Target, an acyl carrier protein from Bacteroidia: MITLNEFVAKFASEFDETPVEKFTPSTVYKELDEWGSLTALSIISMIDEEFDKFLTGADLRSVSTIEELYGLIQTK

Starting binder, a nanobody of 118 residues: QVQLVESGGGLVQPGGSLRLSCAASGFTFEDYNMNWYRQVPGQGLEWVTSILPDGPSIYADSVKGRFTVSRDNPKSTVSLQMNSLKPEDTGVYYCMARDPESPGDYHWGQGTQVTVSS

Predicted starting complex, target first:
């Protein structure tokens, strides 16, 4: 299981235009300018690859911060 | 008017337990993610736990297995059972309500002090 800080880094790597310094455990990812359906799909794919778990768009919408998402993954 | 009022804080010895409560009013409580944060001395705000409207509870690694969050939607309350308390759990605990459909729409309580010391 990767750490929260490692997860934040992997989360950030799915974004092409957002500076890495905008990504912290407390980042409200749904408010990032680059957040949208394509980045949501990239995040779902990364989570499947990294954790072998399938999240949905509804799951991503149900929480707000990267650390909350990290916690939600562990309940699946 | 939105209000969140925390209670139940106090002084407890290491290994002890406390139960915090947060009474909410002024919004559709059952639609919100309810959260506990803490302000640890010398550090910024730290996320502790969230409980989603449909029931999943999620926890920071530092409290997982020791803390249990619960909500009572009819009473518009959220509770935090804190067991096996450690000195590093010392801080001001804040209740926070966030609408997952509009994450910029959030509300903070005024906090309750928890002190874990011999």
């Amino acid at each position: 299981m990767i750490t929260l800080n490692e997860f934040v880094a992997k989360f950030a790597s799915e974004f092409d235009e957002t500076p890495v310094e905008k990504f912290t455990p407390s980042t409200v990812y749904k408010e990032l300018d680059e957040w949208g359906s394509l980045t949501a799909l990239s995040i779902i794919s990364m989570i499947d690859e990294e954790f072998d778990k399938f999240l949905t768009g509804a799951d991503l919408r149900s929480v707000s911060t990267i650390e909350e998402l990290y916690g939600l993954i562990q309940t699946k | 008017q939105v209000q969140l009022v925390e209670s139940g804080g106090g002084l407890v010895q290491p290994g002890g337990s406390l139960r915090l409560s947060c009474a909410a009013s002024g919004f559709t409580f059952e639609d919100y993610n309810m959260n506990w944060y803490r302000q640890v001395p010398g550090q910024g705000l730290e996320w502790v736990t969230s409980i989603l409207p449909d029931g999943p509870s999620i926890y920071a690694d530092s409290v997982k297995g020791r803390f249990t969050v619960s909500r009572d939607n009819p009473k518009s309350t959220v509770s935090l059972q804190m067991n096996s308390l450690k000195p590093e759990d010392t801080g001001v605990y804040y209740c926070m309500a966030r609408d997952p459909e509009s994450p910029g729409d959030y509300h903070w309580g005024q906090g309750t002090q928890v002190t874990v010391s011999s």

The site comprised helical target residues K30, E31, R61, S62, E67, E68, Y70, G71, L72, Q74 and T75, and loop residues V28, V63, S64 and T65. Both chains are numbered sequentially, without an antibody numbering scheme. All structures and effects on binding are a model's plausible estimates, and none was measured.

Binder N33 in CDR1 hydrogen-bonded to the backbone of target S62. In CDR2, S50 bonded to target E68, while L52 and I58 supplied nonpolar contacts. CDR3 reached target V28, K30, E31, S62 and S64. In the framework, W47 lay against target E67 and E68, and K64 bonded to target Q74. Each design was compared with the best so far, called the parent sequence.

The first design combined I58N in CDR2 with G104H in CDR3, and ranked far worse. Binder I58 had rested against target E68, G71 and L72, and the G104 backbone had bonded to target E31. No reliable complex was predicted. Either a polar amide on that patch or a bulky ring replacing glycine could have been responsible.

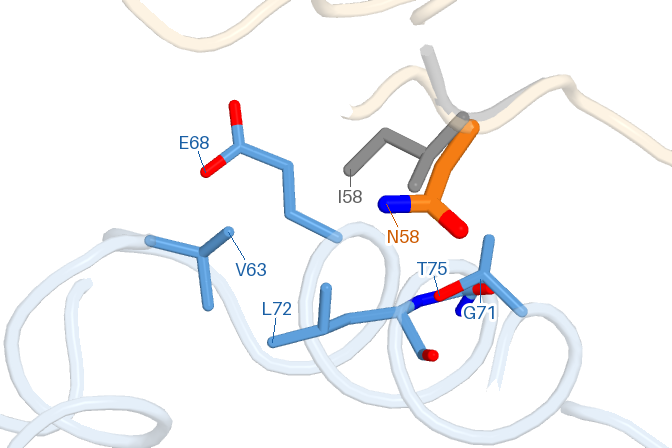
I58N overlaid on the parent pose near target E68, G71 and L72, with the old side chain gray, the new one orange and target residues blue. These views use one predicted model apiece and draw its polar contacts as dashes; the description keeps to bonds found in a majority of the models.

S57K in CDR2 with R98G in CDR3 was predicted to impair binding severely. Binder S57 had only grazed target T75, whereas R98 had lain against target S64. The binder's position became uncertain, perhaps because glycine removed that side chain, although the added lysine may also have mattered.

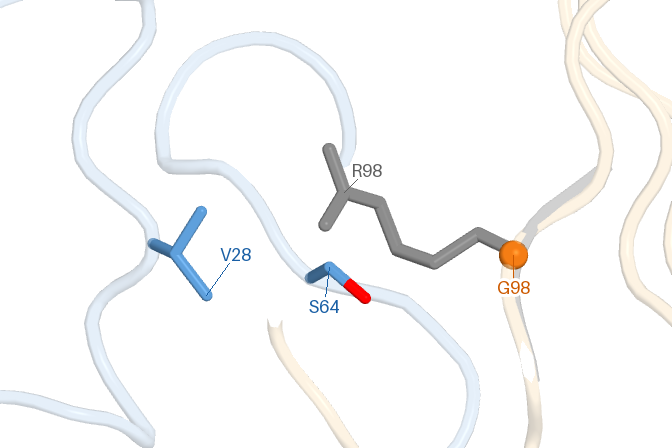
R98G overlaid on the parent pose, with target V28 and S64.

The predicted effect of N33S alone was strongly negative. Asparagine had bonded to the backbone of target S62, but serine hardly reached that residue, and binder P100 also lost contact with it. Serine can form hydrogen bonds too, so it was probably too short here.

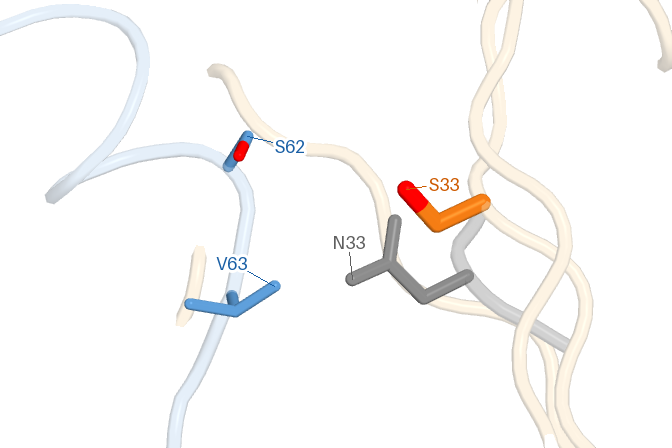
N33S beside target S62 and V63.

Pairing L52R with P100L was predicted to destabilize the complex greatly. Binder L52 had covered target S62 and V63, while P100 had touched target S62 and bonded through its backbone to target K30. The design put a charge at a nonpolar contact and removed a ring that restrains CDR3, and it yielded no dependable pose.

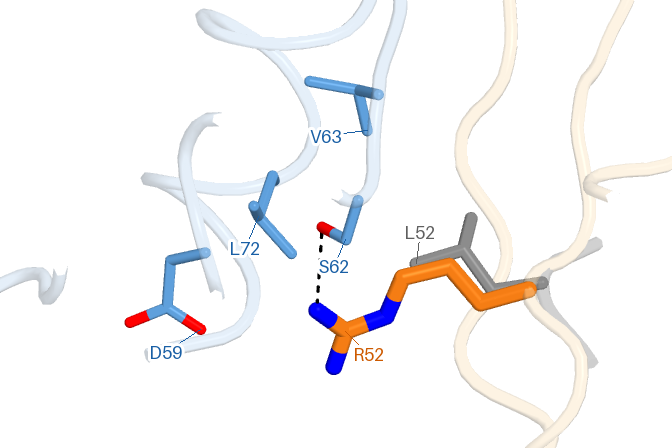
L52R among target D59, S62, V63 and L72.

N33E with G104R ranked much worse. Both positions had made hydrogen bonds, to target S62 and E31 respectively, and the model could no longer place the binder with confidence. Glutamate lacks asparagine's hydrogen-bond donor, and arginine might have crowded the loop despite its complementary charge to target E31.

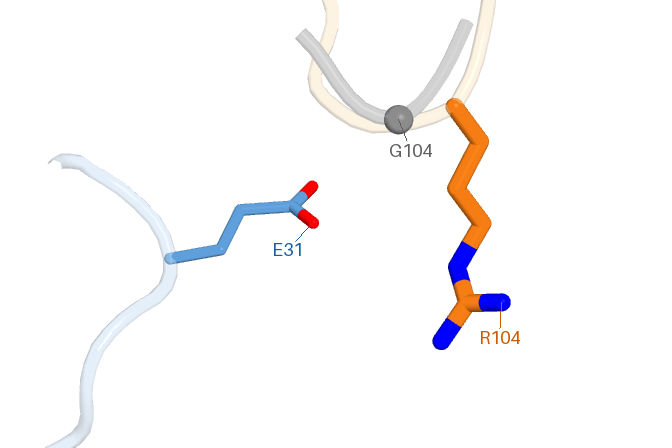
G104R overlaid on the parent pose near target E31.

On its own, L52R was predicted to be highly deleterious. Leucine's fit against target S62 and V63 gave way to an unresolved interface, suggesting that a long, charged side chain suited this surface poorly. This mutation was therefore enough to account for the earlier result with P100L.

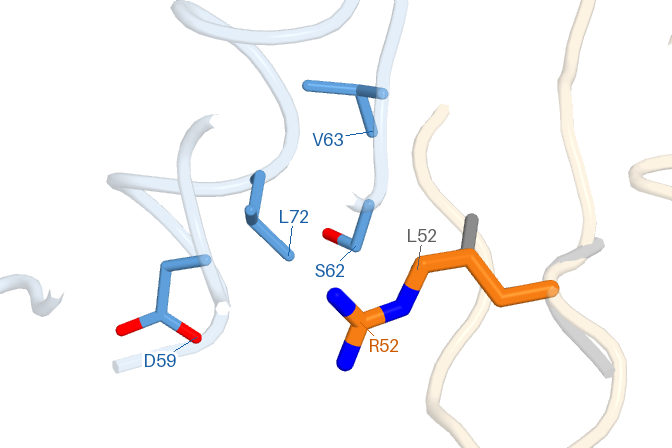
L52R overlaid on the parent pose, with target D59, S62, V63 and L72.

G104S was predicted to improve binding. The contacts did not explain this, since glycine's backbone bond to target E31 was replaced by a faint touch. Serine may have restricted the loop's flexibility while adding little bulk. This design became the parent sequence.

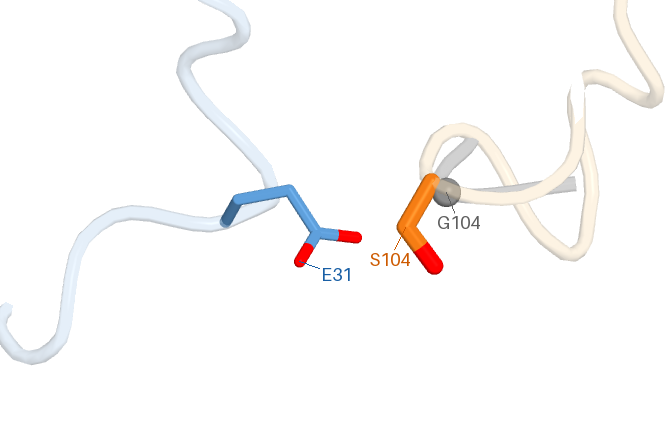
G104S next to target E31.

The CDR3 mutations R98L and P100A together had a large negative predicted effect. In the new parent, binder R98 only brushed target V28 and S64, while P100 retained its contacts with target K30 and S62. No convincing arrangement emerged, possibly because the loop's shape depended on the arginine, the proline or both.

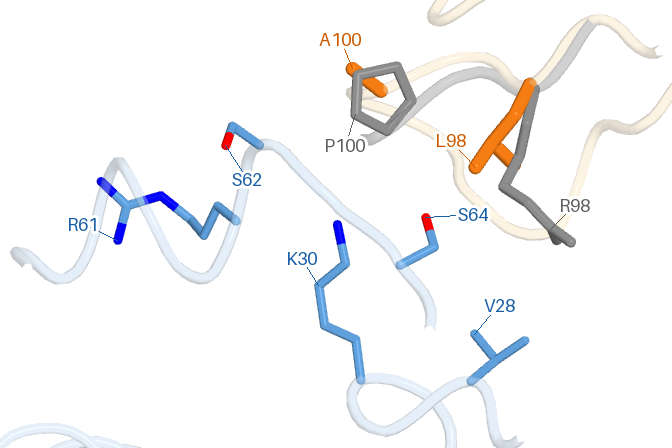
R98L and P100A overlaid on the parent pose, with target V28, K30, S62 and S64.

A design carrying L52F and P100Y ranked far below the parent. Binder L52 and P100 had both met target S62, and no trustworthy pose was found with aromatic rings in their place. Phenylalanine preserved leucine's nonpolar character, so crowding by either ring was a plausible cause.

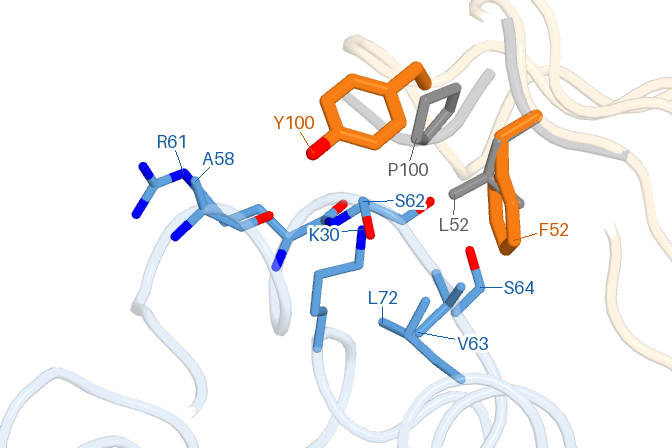
L52F and P100Y overlaid on the parent pose near target K30, S62 and V63.

I58K with P100D was predicted to impair binding greatly. Charges replaced the isoleucine against target E68, G71 and L72 and the proline beside target K30, leaving the binding mode undefined. Although each mutation put an opposite charge near a charged target residue, the original side chains' shapes may have counted for more.

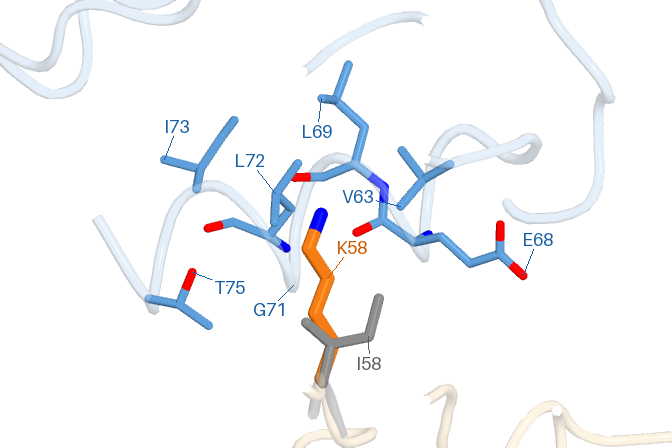
I58K overlaid on the parent pose near target E68, G71 and L72.

R98Y with P103I, both in CDR3, was predicted to be strongly deleterious. Where arginine had made only light contact, tyrosine pressed against target S64 and bonded to its backbone and to target E68. Binder P103 had touched target V28 and K30, whereas isoleucine touched K30 and E31. The lost V28 contact or altered loop geometry might have been costly, but the contacts gave no clear explanation. Added hydrogen bonds did not guarantee a better design.

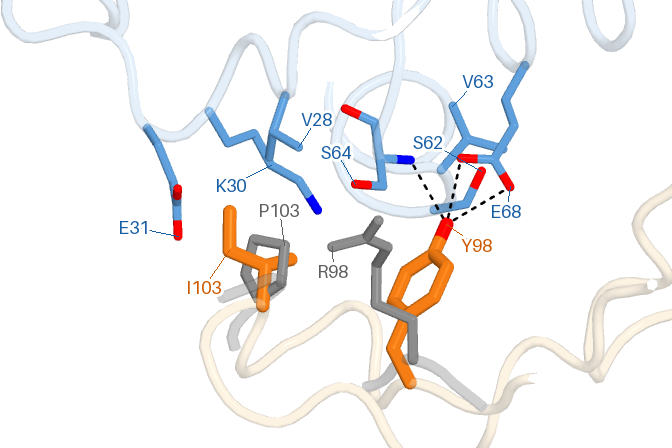
R98Y and P103I with target V28, K30, E31, S64 and E68.

For S50D with P56E in CDR2, the predicted effect was sharply negative. Binder S50 had bonded to target E68, and P56 had leaned on target L72 and T75. The model settled on no credible complex. Aspartate could have turned a hydrogen bond into charge repulsion, though glutamate beside the target's leucine may also have been unfavorable.

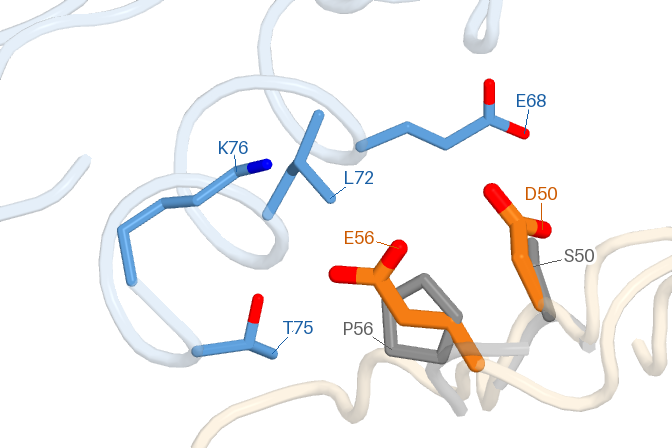
S50D and P56E overlaid on the parent pose near target E68, L72 and T75.

Combining I58F and P100N was predicted to destabilize the complex substantially. The old contacts of binder I58 around target G71, and of P100 with target K30 and S62, had no reliable counterpart. Phenylalanine may have been too large, or asparagine too flexible to stand in for proline.

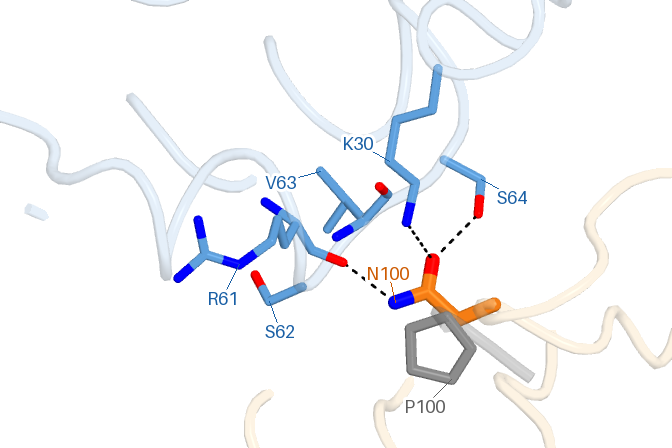
P100N near target K30, R61 and S62.

The single mutation R98S ranked far worse. Arginine had merely skimmed target V28 and S64, yet with serine the binder's placement was uncertain. Such slight contacts hardly explained the loss, which suggested a role for arginine in supporting CDR3 or complementing this acidic target.

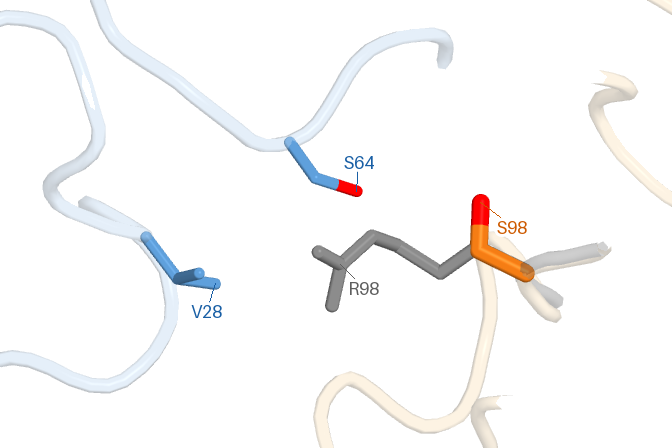
R98S overlaid on the parent pose, with target V28 and S64.

N33H was predicted to impair binding markedly. Asparagine's bond to the backbone of target S62 was lost along with any well-defined pose. Histidine can donate a hydrogen bond, but the results with both serine and histidine implied a need for asparagine's particular reach and shape.

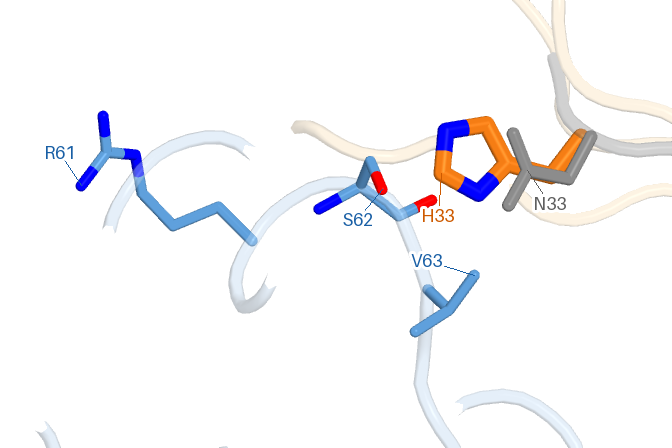
N33H overlaid on the parent pose near target R61, S62 and V63.

P56L in CDR2 with Y106E in CDR3 was predicted to be beneficial. Leucine kept proline's contact with target T75 but not with L72, and position 106 had no persistent target contact before or after. Binder L52 and P100 also lost their contacts with target S62. The gain was thus not evident from the interface and could not be assigned to either mutation. Both joined G104S in the parent sequence.

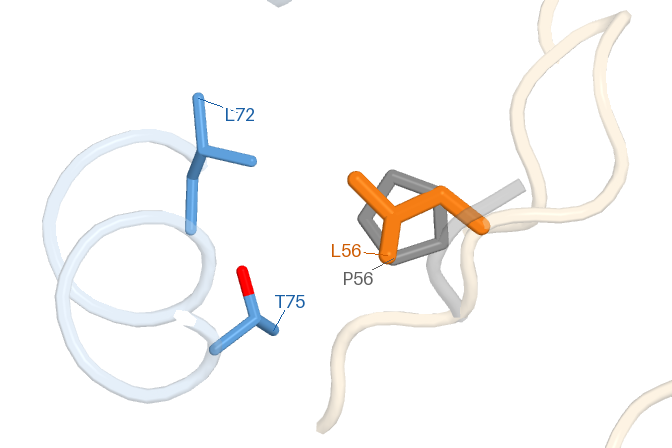
P56L beside target L72 and T75.

The CDR2 pair P53T and S57G ranked better than that parent. Neither proline nor threonine at binder position 53 steadily touched the target, and glycine, like serine, only grazed target T75. The contacts offered no explanation, although a more flexible loop might have seated its neighboring residues more comfortably. Both mutations were kept.

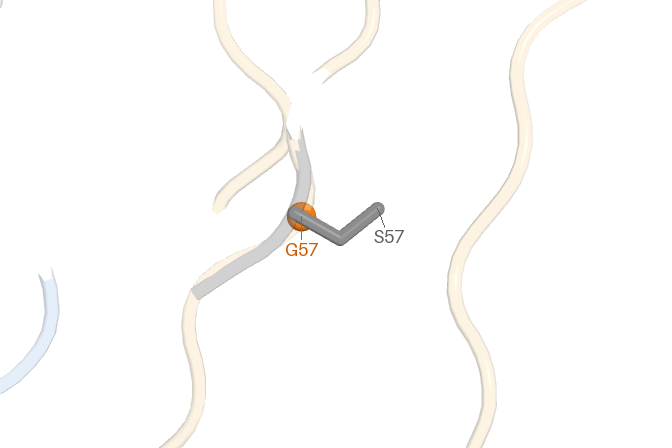
S57G, with no target residue close enough to be drawn.

The best design overall carried P53T, P56L, S57G, G104S and Y106E. It ranked far better than the starting nanobody, and its interface was predicted with confidence.

Its sequence was: QVQLVESGGGLVQPGGSLRLSCAASGFTFEDYNMNWYRQVPGQGLEWVTSILTDGLGIYADSVKGRFTVSRDNPKSTVSLQMNSLKPEDTGVYYCMARDPESPSDEHWGQGTQVTVSS

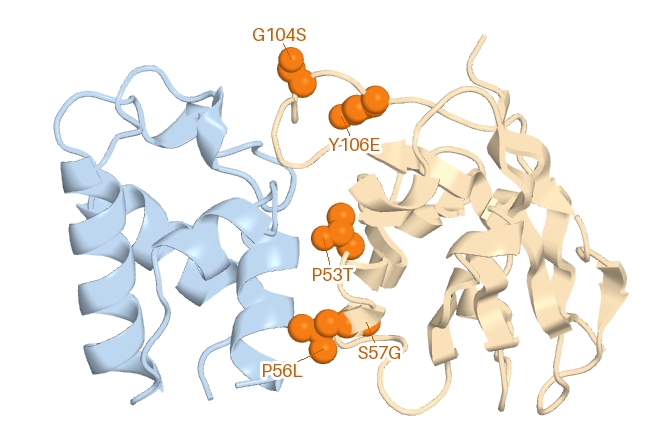
The final complex, with the target pale blue, the binder pale orange and the side chains that differ from the start shown as orange spheres.

Against this target, the predictions favored keeping the central contacts. Single mutations gave the clearest support to three binder residues: N33, an amide reaching the backbone of target S62; L52, an aliphatic side chain against target V63; and R98, a long, basic side chain beside target S64. The best design also retained the S50 hydroxyl bonded to target E68, I58 against target E68, G71 and L72, P100 at target K30, and P103 against target V28, K30 and E31. These four were changed only in pairs, so their individual importance was less certain. The aromatic W47, against target E67 and E68, was never varied.

The predicted gains came at the margins, with a small serine at binder position 104 beside target E31, leucine at 56 against target T75, and accompanying changes that made little or no contact. The predictions argued against shortening or enlarging N33, putting arginine at 52 or truncating R98. More tentatively, they disfavored an acid facing target E68, polar or bulky replacements for I58, and removal of the CDR3 prolines.